# Designing a minibinder against a bacterial periplasmic beta-glucosidase

The site on this bacterial periplasmic beta-glucosidase poses a mixed chemical problem. Its strands display hydrophobic side chains among acidic and basic ones, so a binder must cover greasy surface while leaving polar groups either paired or in water.

Target sequence: MSYTQFKFGNLRLEKSRIKTGGTTRVKVDVTNKGTRAGDEIVQLYIRDKVSSVTRPVKELKGFKRVSLKPKETKTVILDIGKEQLAFHNIDYKYVVEPGEFDIMVGNSSRDEDLLKTTLTVN

Starting minibinder, 89 residues: MEERYKIRLGNVELLLSRSEVEFLEKLKDDITFKVEKDDNGVIYIFYSKKTGRILLMLAIERNRAFLIINNRDGSYEIDISDIDFRILR

Predicted structure:
């Protein structure tokens, strides 16, 4: 198999603190380290670190495909708002709770393949 | 070795475990999907009509195919480089 290698770096939030009705964006730099052009699917996972339900789990909340020439780096941007942060709470209402959220970005669902930063919702 | 069960979501047929099919069948009337295509491949996103929650992502690229499922235990990935799915029509 002759696929190229991608490296993710510089994971960051435009705003690391927002209110429950707020929005932010997460940015990640993706570099094609190889000698061949290729595509990567950049995946956004979010975990509410303290949930009002059973236990916190990470869920895929967004994605974006990026095409990169050899040695090219692009910054990929994914939106984070109510659709990404809300869940059905114990009362079955669809809400964004205040708290800390792990924002994880990479090319697989496995923890070892994900960069992580923290979003605080007040 | 493990028994697989069919489920149809839109124009996609998947062979999954019993628990995966049971989870999705309970939501089937609330599931819709969208497709993102370009020259390099296609991505099917299956989501809840009521909430917008992503339930599955099926990615079919030139060199790989994979499925990510969001169930009650979080996201996990299934490598489906083989014949565990069909695009119908």
């Amino acid at each position: 198999m002759s696929y190229t290698q991608f490296k993710f770096g510089n994971l960051r939030l435009e705003k690391s603190r927002i209110k429950t009705g707020g929005t932010t964006r997460v940015k990640v730099d993706v570099t094609n380290k190889g000698t061949r052009a290729g595509d990567e699917i950049v995946q956004l996972y979010i975990r509410d670190k303290v949930s009002s339900v059973t236990r916190p789990v990470k869920e895929l909340k967004g994605f974006k495909r990026v095409s990169l020439k050899p040695k090219e780096t692009k910054t990929v941007i994914l939106d984070i708002g109510k659709e990404q942060l809300a869940f059905h709470n114990i009362d079955y209402k669809y809400v964004v709770e205040p708290g800390e959220f792990d924002i994880m970005v990479g090319n697989s669902s496995r923890d070892e393949d994900l960069l992580k930063t923290t979003l605080t919702v007040n | 070795m493990e028994e697989r069960y069919k489920i149809r979501l839109g124009n996609v047929e998947l062979l999954l475990s019993r628990s995966e099919v049971e989870f999705l069948e309970k939501l089937k009337d609330d599931i819709t999907f969208k497709v993102e295509k370009d020259d390099n491949g296609v991505i099917y996103i299956f989501y809840s009509k009521k909430t917008g929650r992503i339930l599955l992502m099926l990615a079919i690229e030139r060199n790989r195919a994979f499925l990510i499922i969001n169930n009650r235990d979080g996201s996990y990935e299934i490598d489906i480089s083989d014949i565990d799915f069909r695009i119908l029509r």

All structures and binding outcomes here were computed from modelled interfaces, and none was measured. Each candidate was made from, and compared with, the working design, meaning the best so far. Mutations always refer to the binder.

1. The first candidate carried E36D/I54K/N70A. E36 had rested against target F63 and I54 against target K61, while N70 contacted target E59 and hydrogen-bonded to the L60 backbone. The variant was predicted to bind far less strongly than the starting design. It could not be placed reliably, so contacts cannot explain the loss, although alanine cannot make asparagine's side-chain hydrogen bond.

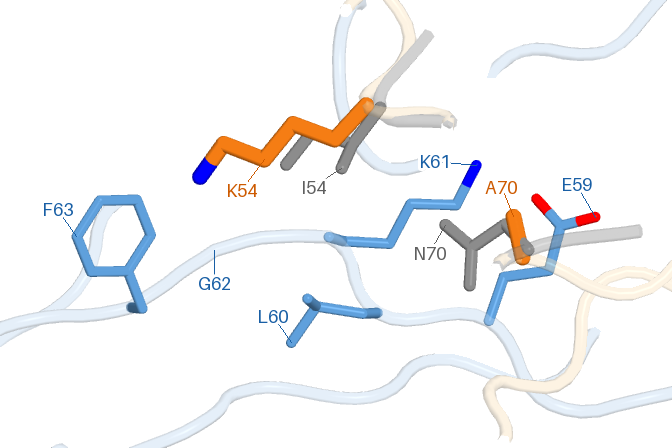
I54K and N70A are laid onto the earlier pose near target E59 to F63, with old side chains gray, new ones orange and target residues blue. Only one of the repeated predictions is pictured each time, with dashes for its possible hydrogen bonds; the text follows the consensus of the predictions, so the two can differ.

2. Next came N40M/G41A/F66L. N40 had hydrogen-bonded to target D39, G41 had grazed target R65, and F66 had lain against target I41. The mutations made for a worse predicted binder. M40 only brushed target D39, and L66 left target I41, so either lost contact may have contributed.

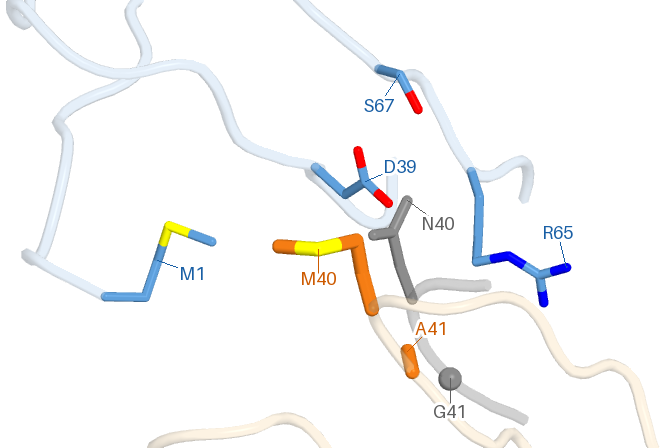
N40M and G41A are shown near target D39 and R65.

3. Consider G41S/I68V/S75A. G41 had skimmed target R65, I68 had touched target L60, and S75 had hydrogen-bonded to the target backbone at K58 and L60. Predicted affinity rose greatly, and this became the working design. S41 hydrogen-bonded to target R65, V68 met target Y45 and L60, and A75 kept the K58 backbone bond. Binder E77 also engaged target S108 and S109. The smaller side chains perhaps allowed closer seating, but no mutation could claim the gain alone.

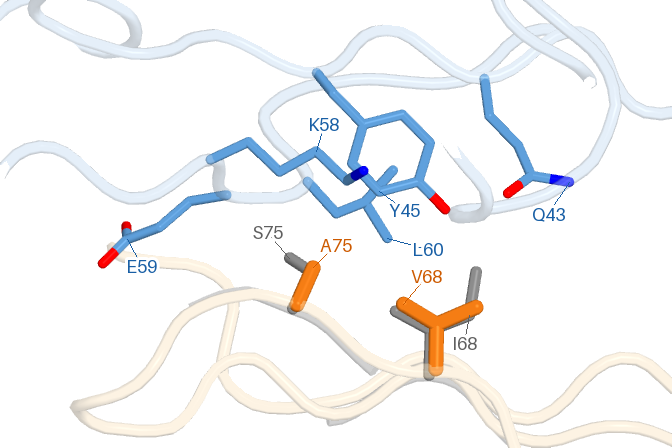
S75A and I68V are shown with target Y45, K58, E59 and L60.

4. E61L replaced a strand glutamate that by now hardly reached target I41. It seemed to help predicted binding and was carried forward. L61 settled against target I41, and binder E36 gained a salt bridge to target R65. Leucine probably suited the hydrophobic neighbour better than a carboxylate, which is costly to remove from water.

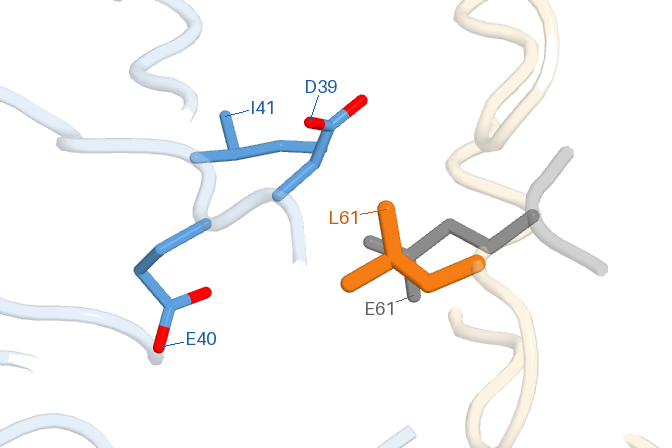
E61L is shown beside target D39, E40 and I41.

5. S41G/V68I/E77Q altered three strands. S41 had hydrogen-bonded to target D39 and R65, V68 had touched target L60, and E77 had bonded to target S109 and R110. In the model, this variant bound less strongly than the working design. I68 still met target L60, but G41 and Q77 hydrogen-bonded only through their backbones, leaving the cause ambiguous.

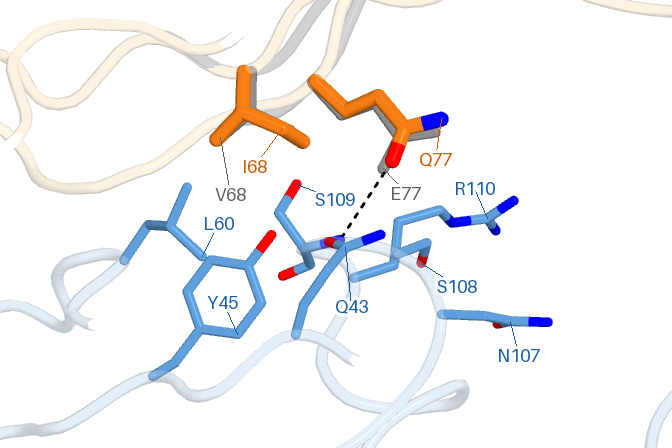
E77Q and V68I are shown with target L60, S108, S109 and R110.

6. S41G alone removed the hydroxyl that had reached target D39 and R65. This made for a worse binder by prediction. Glycine retained a backbone bond to target R65, which suggests that the serine side chain itself contributed, through hydrogen bonding or by steadying its strand.

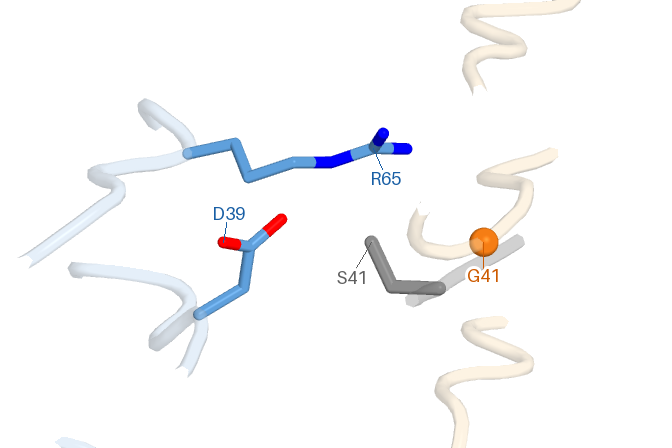
S41G is shown with target D39 and R65.

7. Take N63F/R64L/Y76L. N63 had lacked a steady partner, R64 had hydrogen-bonded to the backbone of target N107, and Y76 had brushed target S109. Computed affinity fell sharply. No reliable pose emerged, so the contacts offered no explanation.

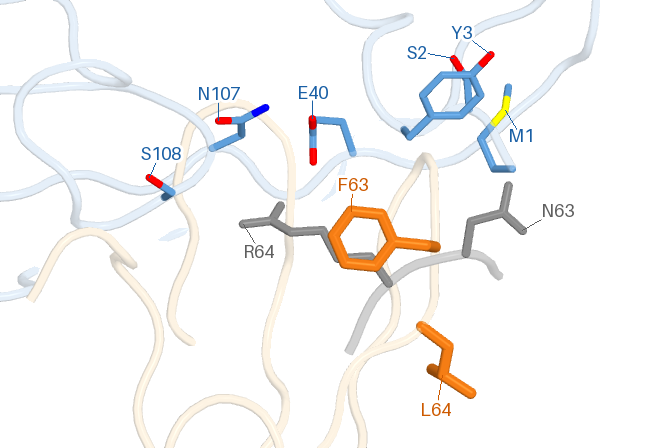
R64L and N63F are laid onto the earlier pose near target Y3, E40 and N107.

8. M57F/A75E/E77R changed the centre and edge of the interface. M57 had covered target I41, Q43, L60 and F63, A75 had paired with the target K58 backbone, and E77 had formed a salt bridge with target R110. The set seemed to hurt predicted binding badly. The pose shifted: F57 kept the same partners, but E75 lost steady contact and R77 left the target's S108 to R110 loop. A bulkier, charged residue at 75 and a reversed charge at 77 may have dislodged that strand.

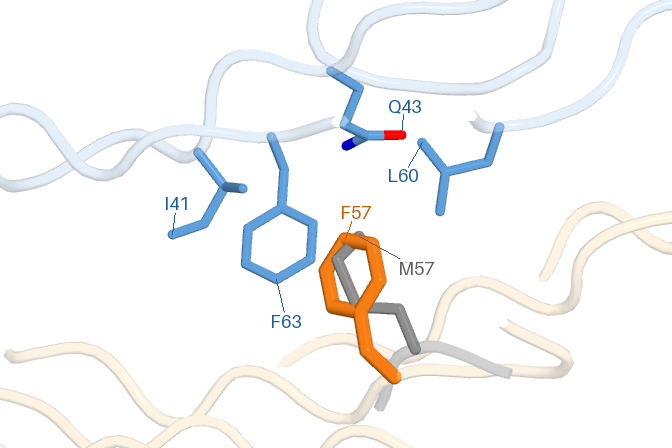
M57F is shown among target I41, Q43, L60 and F63.

9. In E36I/I43F/N63W, both E36 and I43 had contacted target F63 and R65, whereas N63 had no stable contact. The candidate was expected to bind far less strongly than the working design. W63 reached target Y3, but I36 and F43 lost target R65, and binder S41 lost its hydrogen bonds there too. Disruption around that arginine was a plausible cause.

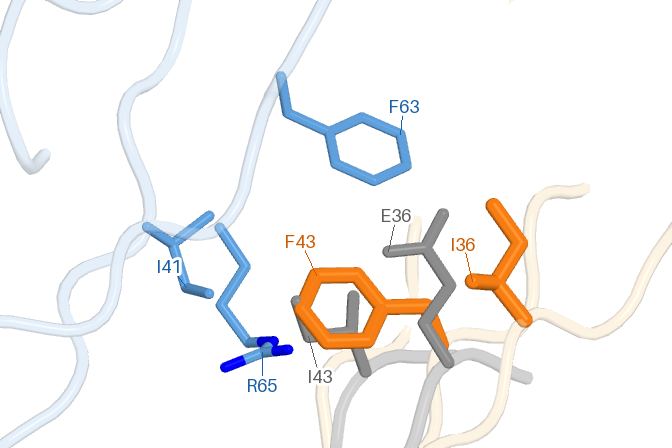
I43F and E36I are shown with target I41, F63 and R65.

10. G74W replaced a loop glycine lying just within reach of target V57 and K58. It made for a far worse modelled binder. Tryptophan only skimmed target P56 to K58, while binder I54 lost target L60 and binder S41 lost some hydrogen bonding. The loop may need glycine's small size or backbone freedom.

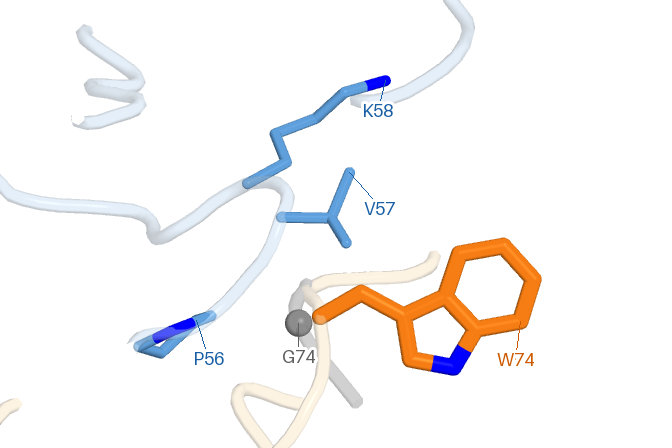
G74W is shown beside target P56, V57 and K58.

11. Consider N40Q/I43L/G74L. N40 had grazed target D39, I43 had contacted target I41, F63 and R65, and G74 had lain near target V57 and K58. Predicted affinity was lowered. Q40 and L74 made fuller contact, but L43 lost target R65. Altered shape at 43 or the missing glycine may have outweighed the added packing.

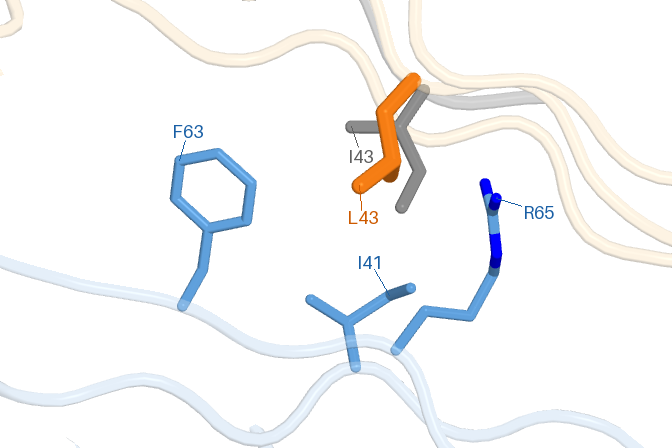
I43L is shown with target I41, F63 and R65.

12. E20Y/E36Q/D73E followed. Helical E20 had no steady partner, while E36 and D73 had formed salt bridges with target R65 and R55, respectively. The combination appeared to hurt computed binding. Y20 stayed unengaged and E73 kept its bridge, but Q36 held only target F63. Weaker organisation around target R65 was a possible cause, though no mutation was isolated.

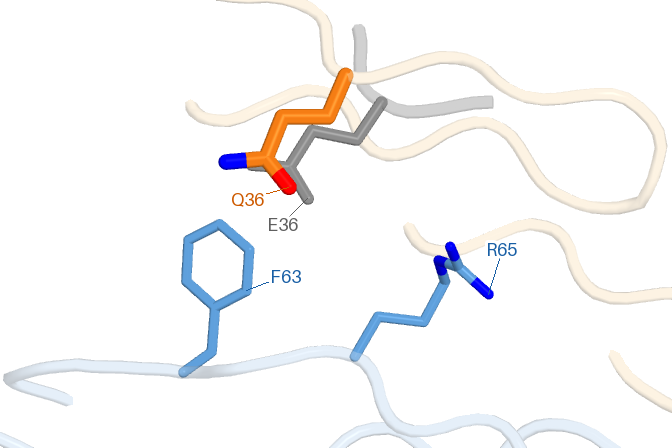
E36Q is shown with target F63 and R65.

13. E77Q alone neutralised the glutamate that had paired with target R110. The variant was predicted to bind about as strongly as the working design and was not kept. Q77 lost the salt bridge but still hydrogen-bonded to target S109, suggesting that the charge was dispensable.

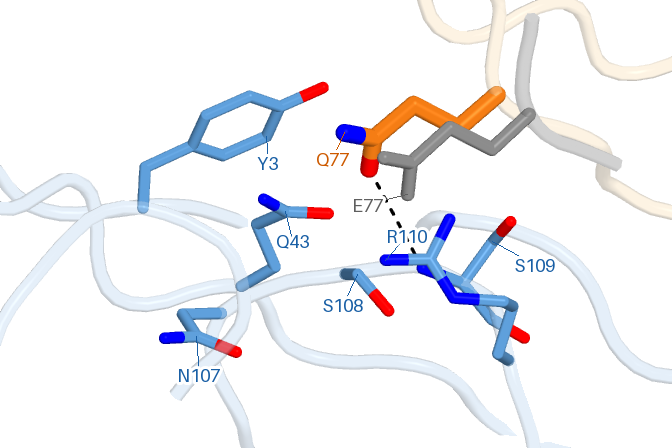
E77Q is shown beside target N107, S108, S109 and R110.

14. R72P changed a loop residue that had scarcely met target V57. It left predicted binding essentially unchanged, and the working design stood. Proline made the same glancing contact. Binder E36 lost its salt bridge to target R65, so that bridge alone was probably not decisive.

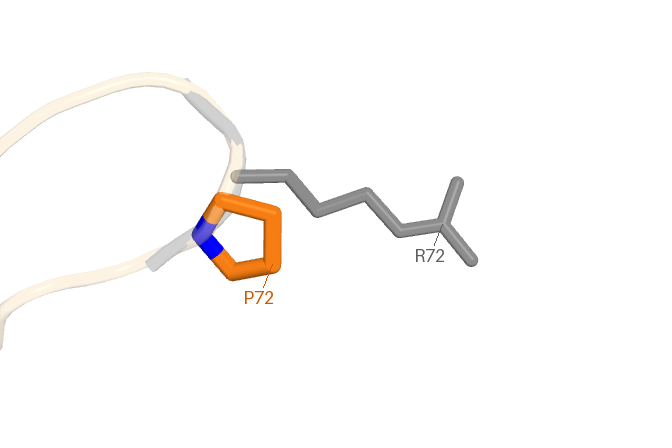
R72P is shown with no target residue close enough to draw.

15. Now take S41D/N70Y/R72Y. S41 had linked target D39 and R65, N70 had bonded to the target L60 backbone, and R72 had brushed target V57. Modelled affinity dropped steeply. In a shifted pose, D41 paired with target R65 but sat near the like-charged D39, and Y70 traded the backbone bond for one to target Y45. Repulsion, bulk or both may have been responsible.

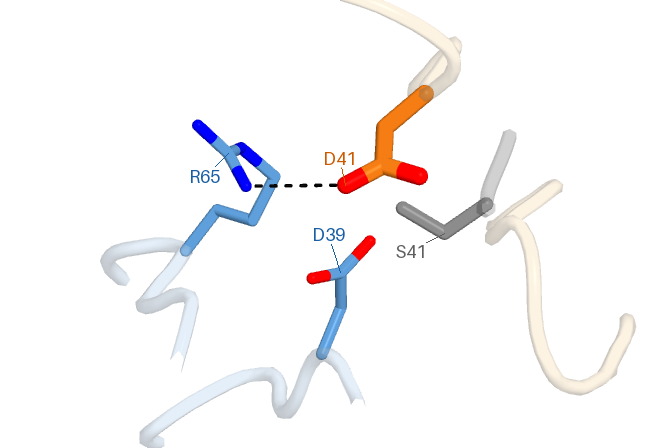
S41D is shown with target D39 and R65.

16. R64K/D73E/Y76F made conservative exchanges. R64 had bonded to the target N107 backbone, D73 had paired with target R55, and Y76 had grazed target S109. Together they seemed not to matter for predicted binding and were not adopted. All three new residues made only faint contact, suggesting that the lost peripheral bonds contributed little.

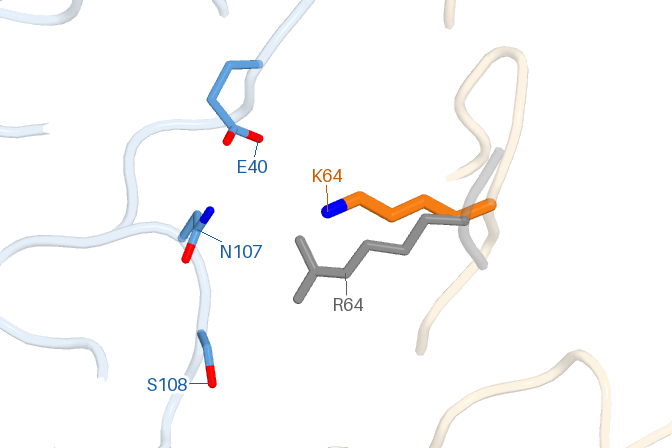
R64K is shown near target E40, N107 and S108.

The best design overall was candidate 4, carrying G41S/E61L/I68V/S75A. It had a confidently modelled interface and was predicted to bind far better than the start.

Final sequence: MEERYKIRLGNVELLLSRSEVEFLEKLKDDITFKVEKDDNSVIYIFYSKKTGRILLMLAILRNRAFLVINNRDGAYEIDISDIDFRILR

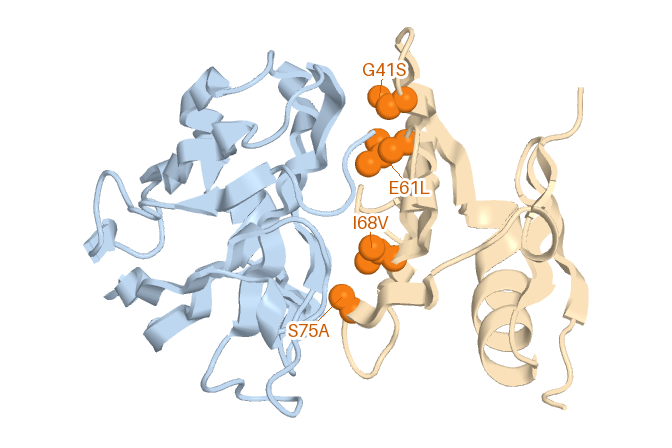
The final complex is shown with the target pale blue, the binder pale orange and side chains that differ from the start as orange spheres.

The predictions favored a hydrophobic centre, with binder I43, I45, I54, M57, L61 and V68 covering target I41, L60 and F63. Single mutations gave the clearest support to leucine at 61, serine at 41 beside target D39 and R65, and glycine at 74. Support for V68, A75, the backbone-binding N70, and E36 and I43 around target R65 came only from combined mutations. At 77, glutamate and glutamine both served, each hydrogen-bonding to target S109.

Several salt bridges at the rim appeared expendable. The predictions argued against bulk at 74 and, less certainly, against an acid at 41 or 75, arginine at 77, and large aromatics at 43, 63 or 70. What they favored was snug aliphatic packing, bordered by compact residues that hydrogen-bond to target R65 and the exposed target backbone.